# Nanobody replacements against peptide deformylase

The target is peptide deformylase from Planctomycetota.

Target sequence: MEILLYPDPRLQVACTPVGEVDGSVRALVGRMLELMFAHRGVGLAAPQVGVAARLFVASPGFDPEDCRVFINPRIVAASGVQEGDEGCLSFPEISCKLKRSARVTIEALDLAGRTFSQEAEELAARIYQHEIDHLDGRLLVDRMGSMARLAHRRALRDLQQRFEKARTT

Starting nanobody, numbered sequentially rather than by an antibody scheme: QVQLVESGGGLVQPGRSLRLSCAASGYDISDLLMAWYRQAPGKQRELVASIFGSGRAKYADSVKGRFTISRDNGKNTVYLQMNSLKPEDTAVYYCNVILEDYWGQGTQVTVSS

Folding the sequences together gives this model.
Amino acid sequence: MEILLYPDPRLQVACTPVGEVDGSVRALVGRMLELMFAHRGVGLAAPQVGVAARLFVASPGFDPEDCRVFINPRIVAASGVQEGDEGCLSFPEISCKLKRSARVTIEALDLAGRTFSQEAEELAARIYQHEIDHLDGRLLVDRMGSMARLAHRRALRDLQQRFEKARTT
Amino acid sequence: QVQLVESGGGLVQPGRSLRLSCAASGYDISDLLMAWYRQAPGKQRELVASIFGSGRAKYADSVKGRFTISRDNGKNTVYLQMNSLKPEDTAVYYCNVILEDYWGQGTQVTVSS
């Protein structure tokens, strides 16, 4: 299992809801957590590993004691504004300032298939909004303003060329 | 339904060793992030060690160098080898999947003269 890099088209699919939270979903979550930690990430969405399912994992504290899974998540409330640096494992070495809601409330299923609701602020809220974007096929590059796109145009082009070269090899 | 059964606890003298086992049934734990926790009387449950499906492990500072977490996916089982036991290691030890919130009875480890 590997993390897909921009512009892999599998990153831009709208993911489908998970039906039953079964053994295959649990195994996927375990592999995603391992991959997320190995790459020093604080969040990872299923499309980033080539699975078009509406789930993501997170560890805002970057610690096995602070692991979270969100299955079929949706934001049910959002308030405030924050601006801060945001990166993505699918855009290596790219970081830009993005505005997000400062607070969100998310409803999702846990690994037992139970519905839960969680409020989040600041970093956790940023992470969750970022990962839910992935589930909707929206990427970091889609959130960049024109100045951020210009500042990173070479890095984005290099990723595109790297992807095209890998396809022809 | 998953069942995790901890075993291997007991009463031992300081400096001795114990090996805890966590046998899983109901589903395959081979790819799961597994962990051992402990809870001493009057304290909150704490993470002791965790192990990824690959076998990569992490440890609490208090047990690093003394405890080893391992897995045998063929037996659907996770282990905790506890060497150089101290009275401070006295606790009920629990095994769980990271992100699961149900807990078994655990296995008691008592380290005392």
């Amino acid at each position: 299992m590997e993390i897909l890099l921009y512009p892999d088209p599998r990153l831009q699919v709208a993911c489908t809801p998970v039906g039953e939270v079964d053994g295959s979903v649990r195994a996927l979550v375990g592999r995603m957590l391992e991959l997320m930690f190995a790459h020093r990430g604080v969040g990872l969405a299923a499309p980033q590993v080539g699975v078009a399912a509406r789930l993501f994992v997170a560890s805002p504290g970057f610690d096995p004691e602070d692991c979270r899974v969100f299955i079929n998540p949706r934001i049910v409330a959002a308030s405030g504004v924050q601006e801060g640096d945001e990166g993505c494992l699918s855009f290596p070495e790219i970081s830009c300032k993005l505005k997000r809601s400062a607070r969100v409330t998310i409803e999702a299923l846990d690994l037992a298939g139970r519905t839960f609701s969680q409020e989040a602020e600041e970093l956790a809220a940023r992470i969750y909004q970022h990962e839910i974007d992935h589930l909707d096929g929206r990427l970091l590059v889609d959130r960049m303003g024109s100045m951020a796109r210009l500042a990173h145009r070479r890095a984005l082009r290099d990723l595109q060329q790297r992807f095209e070269k890998a396809r022809t090899t | 339904q998953v069942q995790l059964v901890e075993s291997g606890g007991g009463l031992v003298q300081p400096g001795r060793s114990l090996r805890l086992s966590c046998a899983a049934s109901g589903y395959d734990i081979s790819d799961l992030l597994m962990a051992w926790y402990r809870q001493a009387p009057g304290k909150q449950r704490e993470l002791v060690a965790s192990i990824f499906g690959s076998g990569r492990a992490k440890y609490a500072d208090s047990v690093k160098g003394r405890f080893t977490i391992s897995r045998d996916n063929g037996k659907n089982t996770v282990y905790l080898q506890m060497n150089s036991l101290k009275p401070e290691d006295t606790a009920v030890y629990y095994c769980n999947v990271i992100l699961e919130d149900y807990w078994g009875q655990g296995t008691q480890v008592t380290v005392s003269s």

All structures and outcomes here are computed predictions, not measurements, and real binding may differ.

## 1. Mutant G53I

Problem: What happens when isoleucine replaces the binder's Gly53, in CDR2?

Solution: G53I ranks far worse than the starting design, which remains the incumbent. Gly53 only grazes the target's Glu34, and with isoleucine the binder cannot be placed reliably. A branched side chain may crowd the target helix or strain the loop.

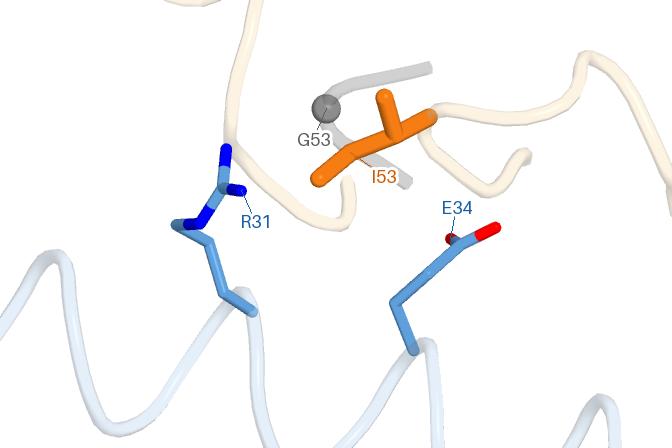
G53I beside the target's Arg31 and Glu34, with the old side chain gray, the new one orange and target residues blue. Throughout, dashed lines are the polar contacts of just the one model drawn; the discussion ignores those that don't recur across predictions.

## 2. Mutant F52M

Problem: Can methionine stand in for Phe52 in the binder's CDR2?

Solution: Predicted binding is much weaker with F52M. The ring rests against the target's helical Glu34 and Phe37, while the mutant has no dependable docking position. Methionine is also hydrophobic, so the missing ingredient may be a flat, rigid surface.

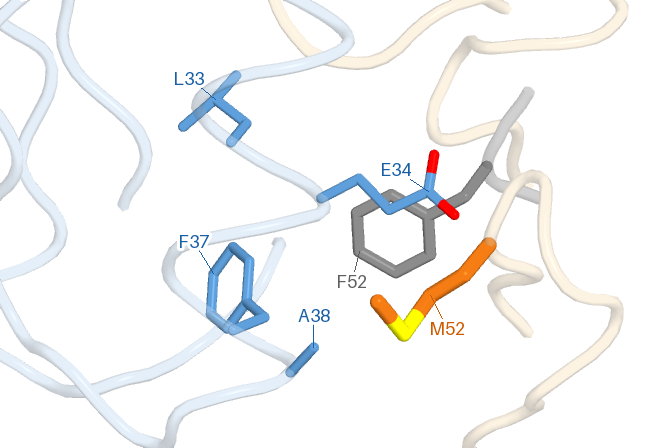
F52M with the target's Leu33, Glu34, Phe37 and Ala38.

## 3. Mutant L99W

Problem: How does tryptophan fare in place of the binder's Leu99, in CDR3?

Solution: L99W is predicted to be very harmful. Leucine nestles against the target's Cys67, Arg68, Val69 and Leu111, a largely nonpolar patch of strand and loop. No convincing complex emerges with tryptophan, whose double ring is probably too bulky here.

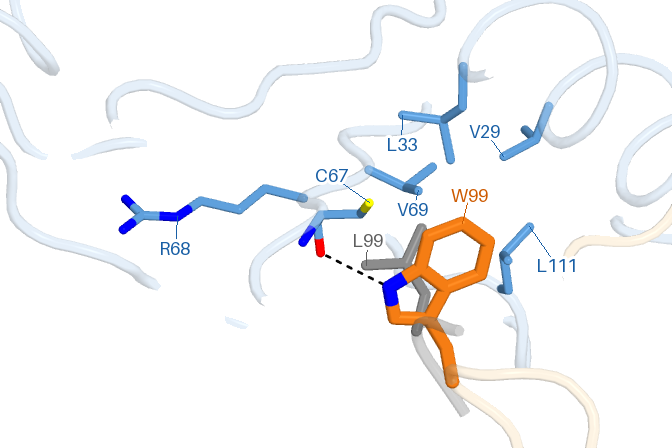
L99W among the target's Val29, Leu33, Cys67, Arg68, Val69 and Leu111.

## 4. Mutant L33N

Problem: What if the binder's Leu33, in CDR1, becomes asparagine?

Solution: L33N is computed to be strongly unfavorable. The leucine merely brushes the target's Gly30, Leu33 and Cys67, yet the binder's placement becomes uncertain without it. A polar amide may be costly to bury among these nonpolar neighbors.

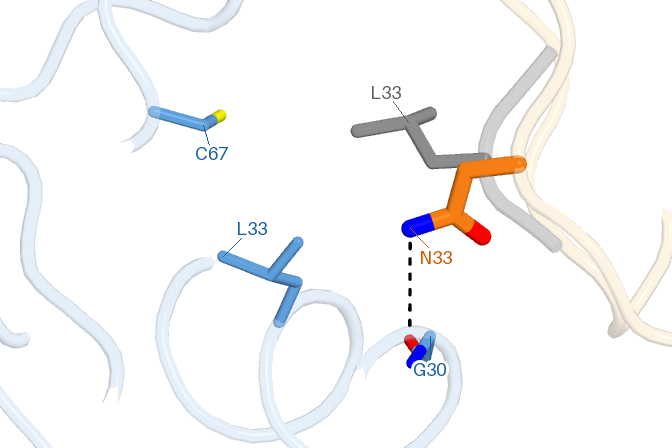
L33N near the target's Gly30, Leu33 and Cys67.

## 5. Mutant L99Q

Problem: What does glutamine do at the binder's CDR3 position 99?

Solution: L99Q is predicted to diminish binding sharply. Leucine's fit against the target's Cys67, Arg68, Val69 and Leu111 gives way to an unreliable model. Glutamine is similar in size but polar, suggesting that this patch needs hydrophobic character as well as suitable bulk.

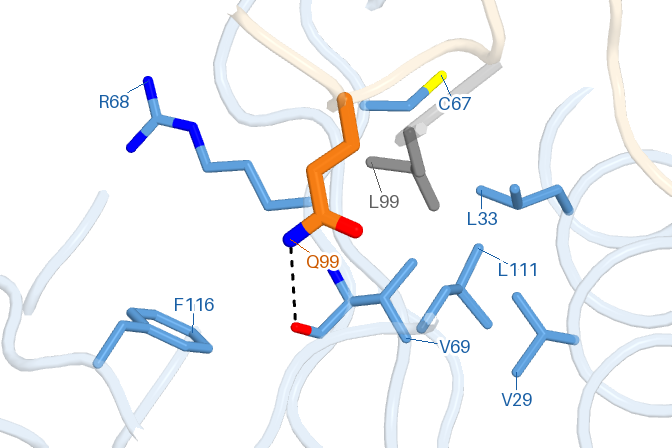
L99Q with target residues including Cys67, Arg68, Val69, Leu111 and Phe116.

## 6. Mutant F52R

Problem: How does arginine compare with the binder's Phe52?

Solution: F52R ranks far worse. Phenylalanine lies against the target's Glu34 and Phe37, whereas arginine yields no trustworthy arrangement. Its positive charge could in principle pair with Glu34, but apparently cannot make up for the ring.

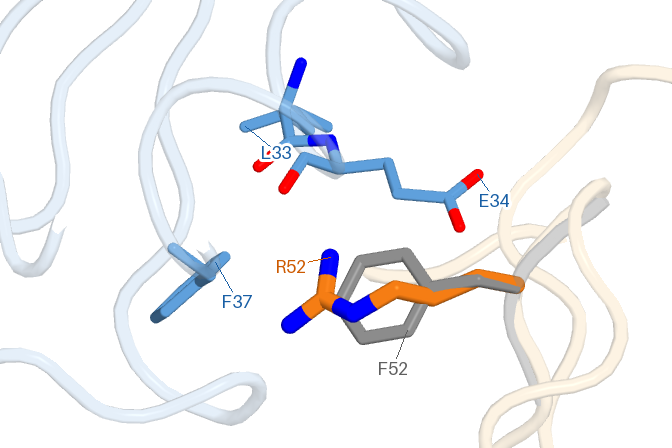
F52R, laid onto the earlier design's pose, with the target's Leu33, Glu34 and Phe37.

## 7. Mutant D31E

Problem: What follows from lengthening the binder's Asp31, in CDR1, to glutamate?

Solution: D31E is predicted to be harmless but no real gain, so the incumbent stays. Glutamate still touches the target's Ala27 and Arg31, but loses aspartate's salt bridge to Arg31. The binder's Asp101 also loses its bridge to the target's Arg114. Possibly in compensation, the binder's Tyr27 gains a hydrogen bond to the target's Arg26, and the binder's Glu100 meets the target's Leu111.

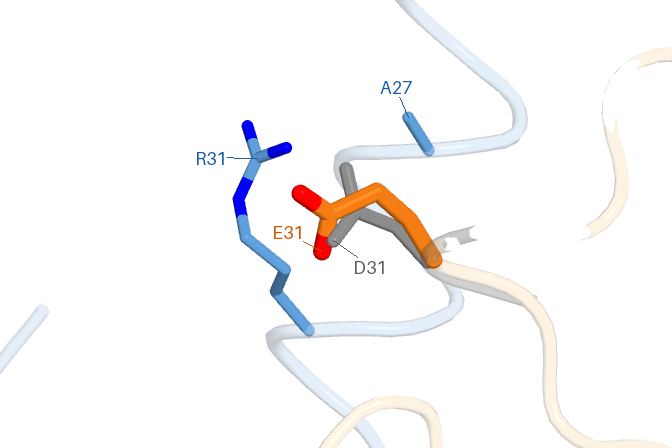
D31E beside the target's Ala27 and Arg31.

## 8. Mutant F52V

Problem: What is the effect of valine in place of the binder's Phe52?

Solution: F52V is computed to be highly unfavorable. With the ring gone from the target's Glu34 and Phe37, the binder finds no well-defined position. Valine is probably too short to cover the same stretch of helix.

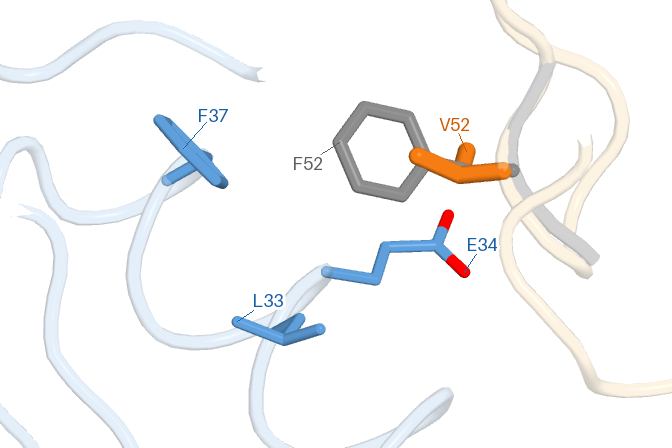
F52V, laid onto the earlier design's pose, with the target's Leu33, Glu34 and Phe37.

## 9. Mutant L33F

Problem: What happens when the binder's Leu33 becomes phenylalanine?

Solution: L33F is predicted to boost binding, and this mutant becomes the incumbent. Where leucine skimmed the target's Gly30, Leu33 and Cys67, phenylalanine presses against the target's Leu33 and Pro64. The larger hydrophobic group seems to fill space between helix and loop, consistent with the poor showing of small, polar asparagine.

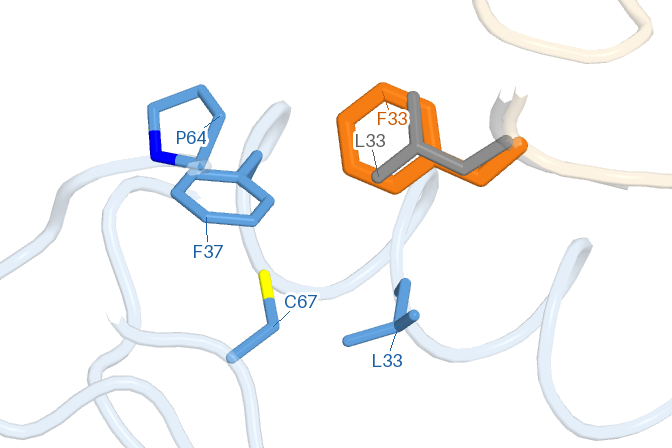
L33F among the target's Leu33, Phe37, Pro64 and Cys67.

## 10. Mutant D31E

Problem: How does glutamate at position 31 fare in a binder carrying Phe33?

Solution: Here D31E ranks worse and is dropped. Aspartate contacts the target's Ala27 and forms a salt bridge with Arg31 on the same helix, but glutamate holds no lasting contact. The binder's Tyr27 again gains a hydrogen bond to the target's Arg26, while the binder's Phe33 leaves the target's Pro64. A replacement's effect can evidently depend on its neighbors.

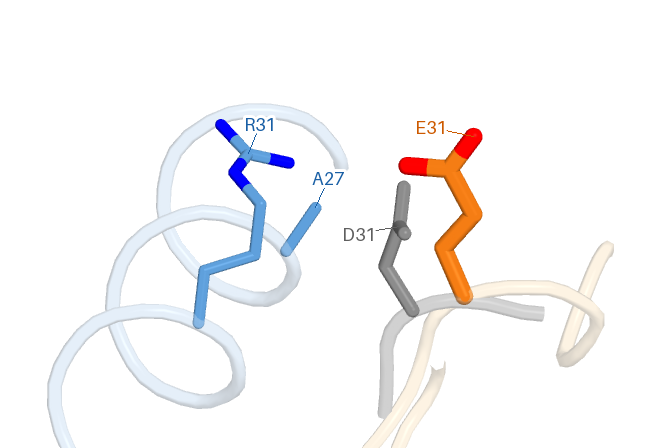
D31E with the target's Ala27 and Arg31.

## 11. Mutant K58M

Problem: What if methionine replaces Lys58 in the binder's CDR2?

Solution: K58M is predicted to be helpful and joins L33F in the incumbent. Both side chains lean on the target's Pro64, so the contacts do not explain the gain. An uncharged chain may simply be easier to bury beside proline.

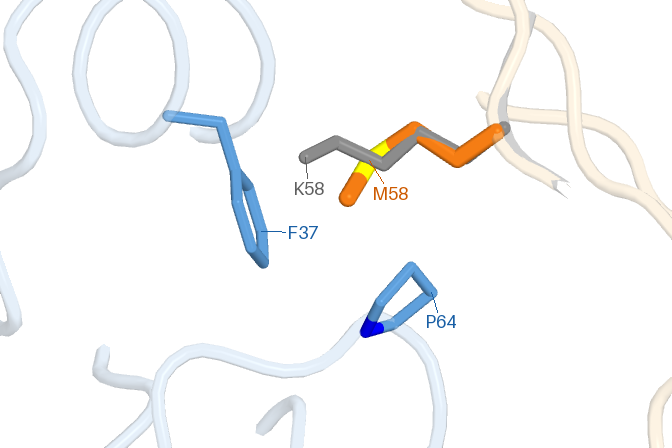
K58M near the target's Phe37 and Pro64.

## 12. Mutant F52V

Problem: What does valine at position 52 do once the binder has Phe33 and Met58?

Solution: F52V leaves predicted binding far weaker, and the incumbent stands. Valine keeps contact with the target's Glu34 and Phe37 and adds Ala38. The binder's Phe33 also reaches that Phe37, and the binder's Gly53 gains a backbone hydrogen bond to Glu34.

However, the binder's Tyr27 and Leu32 come away from the target's Arg26, and its Asp31 from the target's Ala27. The binder's Arg56 also approaches the target's like-charged Arg40. The shorter side chain may tilt the binder at CDR1's expense.

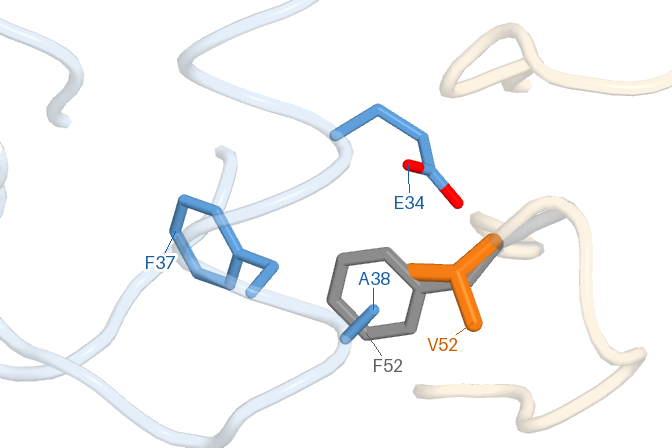
F52V, with the old binder laid onto the new pose, beside the target's Glu34, Phe37 and Ala38.

## 13. Mutant D31M

Problem: How does methionine compare with the binder's Asp31?

Solution: D31M is computed to be unfavorable and is not kept. Methionine makes only glancing contact with the target's Ala27 and Arg31 and cannot form aspartate's salt bridge. The binder's Tyr27 also slips off the target's Arg26. Together with the glutamate mutants, this suggests that both negative charge and short reach matter.

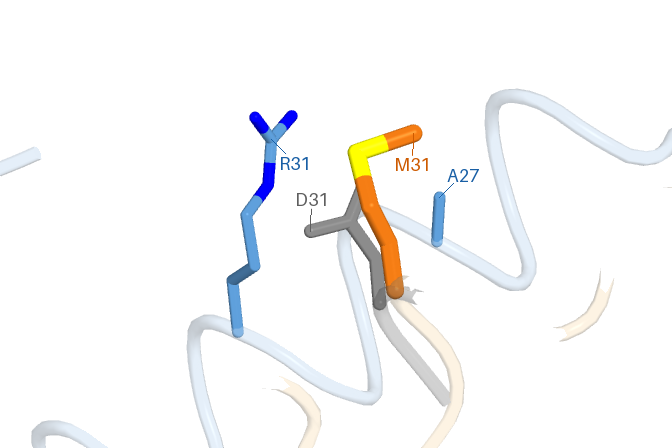
D31M beside the target's Ala27 and Arg31.

## 14. Mutant Y27A+S54G

Problem: What happens when the binder's Tyr27, in CDR1, becomes alanine and its Ser54, in CDR2, becomes glycine?

Solution: Y27A+S54G ranks better and takes over as the incumbent. Alanine gives up tyrosine's contact with the target's Arg26, which gains a hydrogen bond from the binder's Tyr102. Glycine loses serine's side-chain hydrogen bond to the target's Glu34 but keeps the backbone one. The salt bridge from the binder's Asp101 to the target's Arg114 disappears. These contacts do not readily explain the gain, and neither replacement can be credited alone.

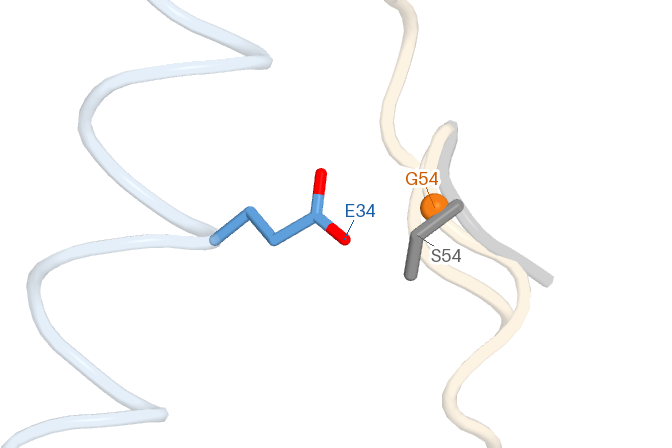
S54G beside the target's Glu34.

## 15. Mutant F52I

Problem: Can isoleucine take the place of the binder's Phe52?

Solution: F52I is predicted to be severely harmful, so phenylalanine stays. In the incumbent the ring spans the target's Leu33, Glu34 and Phe37, while the mutant cannot be docked with confidence. As with methionine and valine, hydrophobicity without the ring appears insufficient.

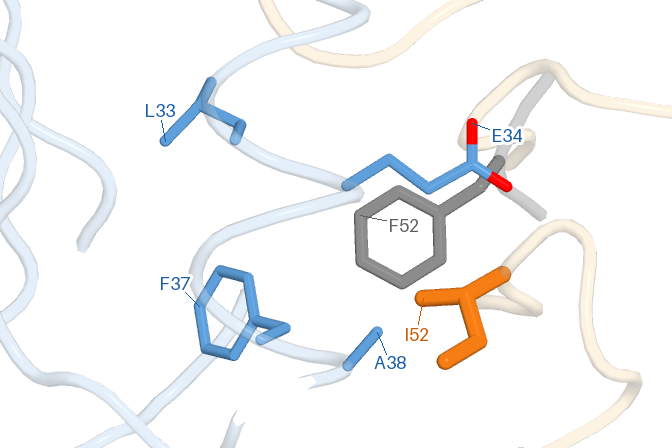
F52I with the target's Leu33, Glu34, Phe37 and Ala38.

## What the target wants from a binder

The best design carries Y27A+L33F+S54G+K58M. It ranks far better than the start, and its interface is predicted with confidence.

Final sequence: QVQLVESGGGLVQPGRSLRLSCAASGADISDLFMAWYRQAPGKQRELVASIFGGGRAMYADSVKGRFTISRDNGKNTVYLQMNSLKPEDTAVYYCNVILEDYWGQGTQVTVSS

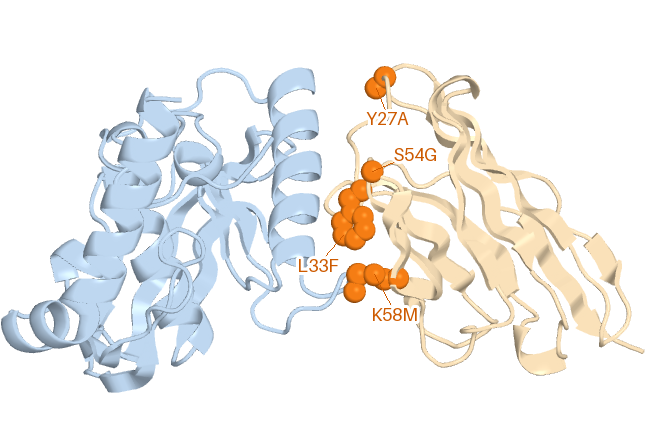
The whole final complex, with the target pale blue, the binder pale orange and side chains that differ from the start as orange spheres.

The predictions favor a closely fitted hydrophobic center. This means an aromatic ring at binder position 52 against the target's Leu33, Glu34 and Phe37, and another at binder position 33 against the target's Leu33 and Pro64. Leucine suits binder position 99, on the target's Cys67, Arg68, Val69 and Leu111. Methionine is preferred to lysine at binder position 58, where it ends up against the target's Phe37 and Pro64.

Around this center, the favored design has polar contacts. The binder's short, acidic Asp31 pairs with the target's Arg31, and its Gly54 makes a backbone hydrogen bond to the target's Glu34. The binder's Glu100 and Tyr102 engage the target's Arg26, although neither is tested by replacement.

The predictions argue against aliphatic or positively charged substitutes for the binder's Phe52, isoleucine at 53, polar amides at 33 or 99, tryptophan at 99, and longer side chains at 31.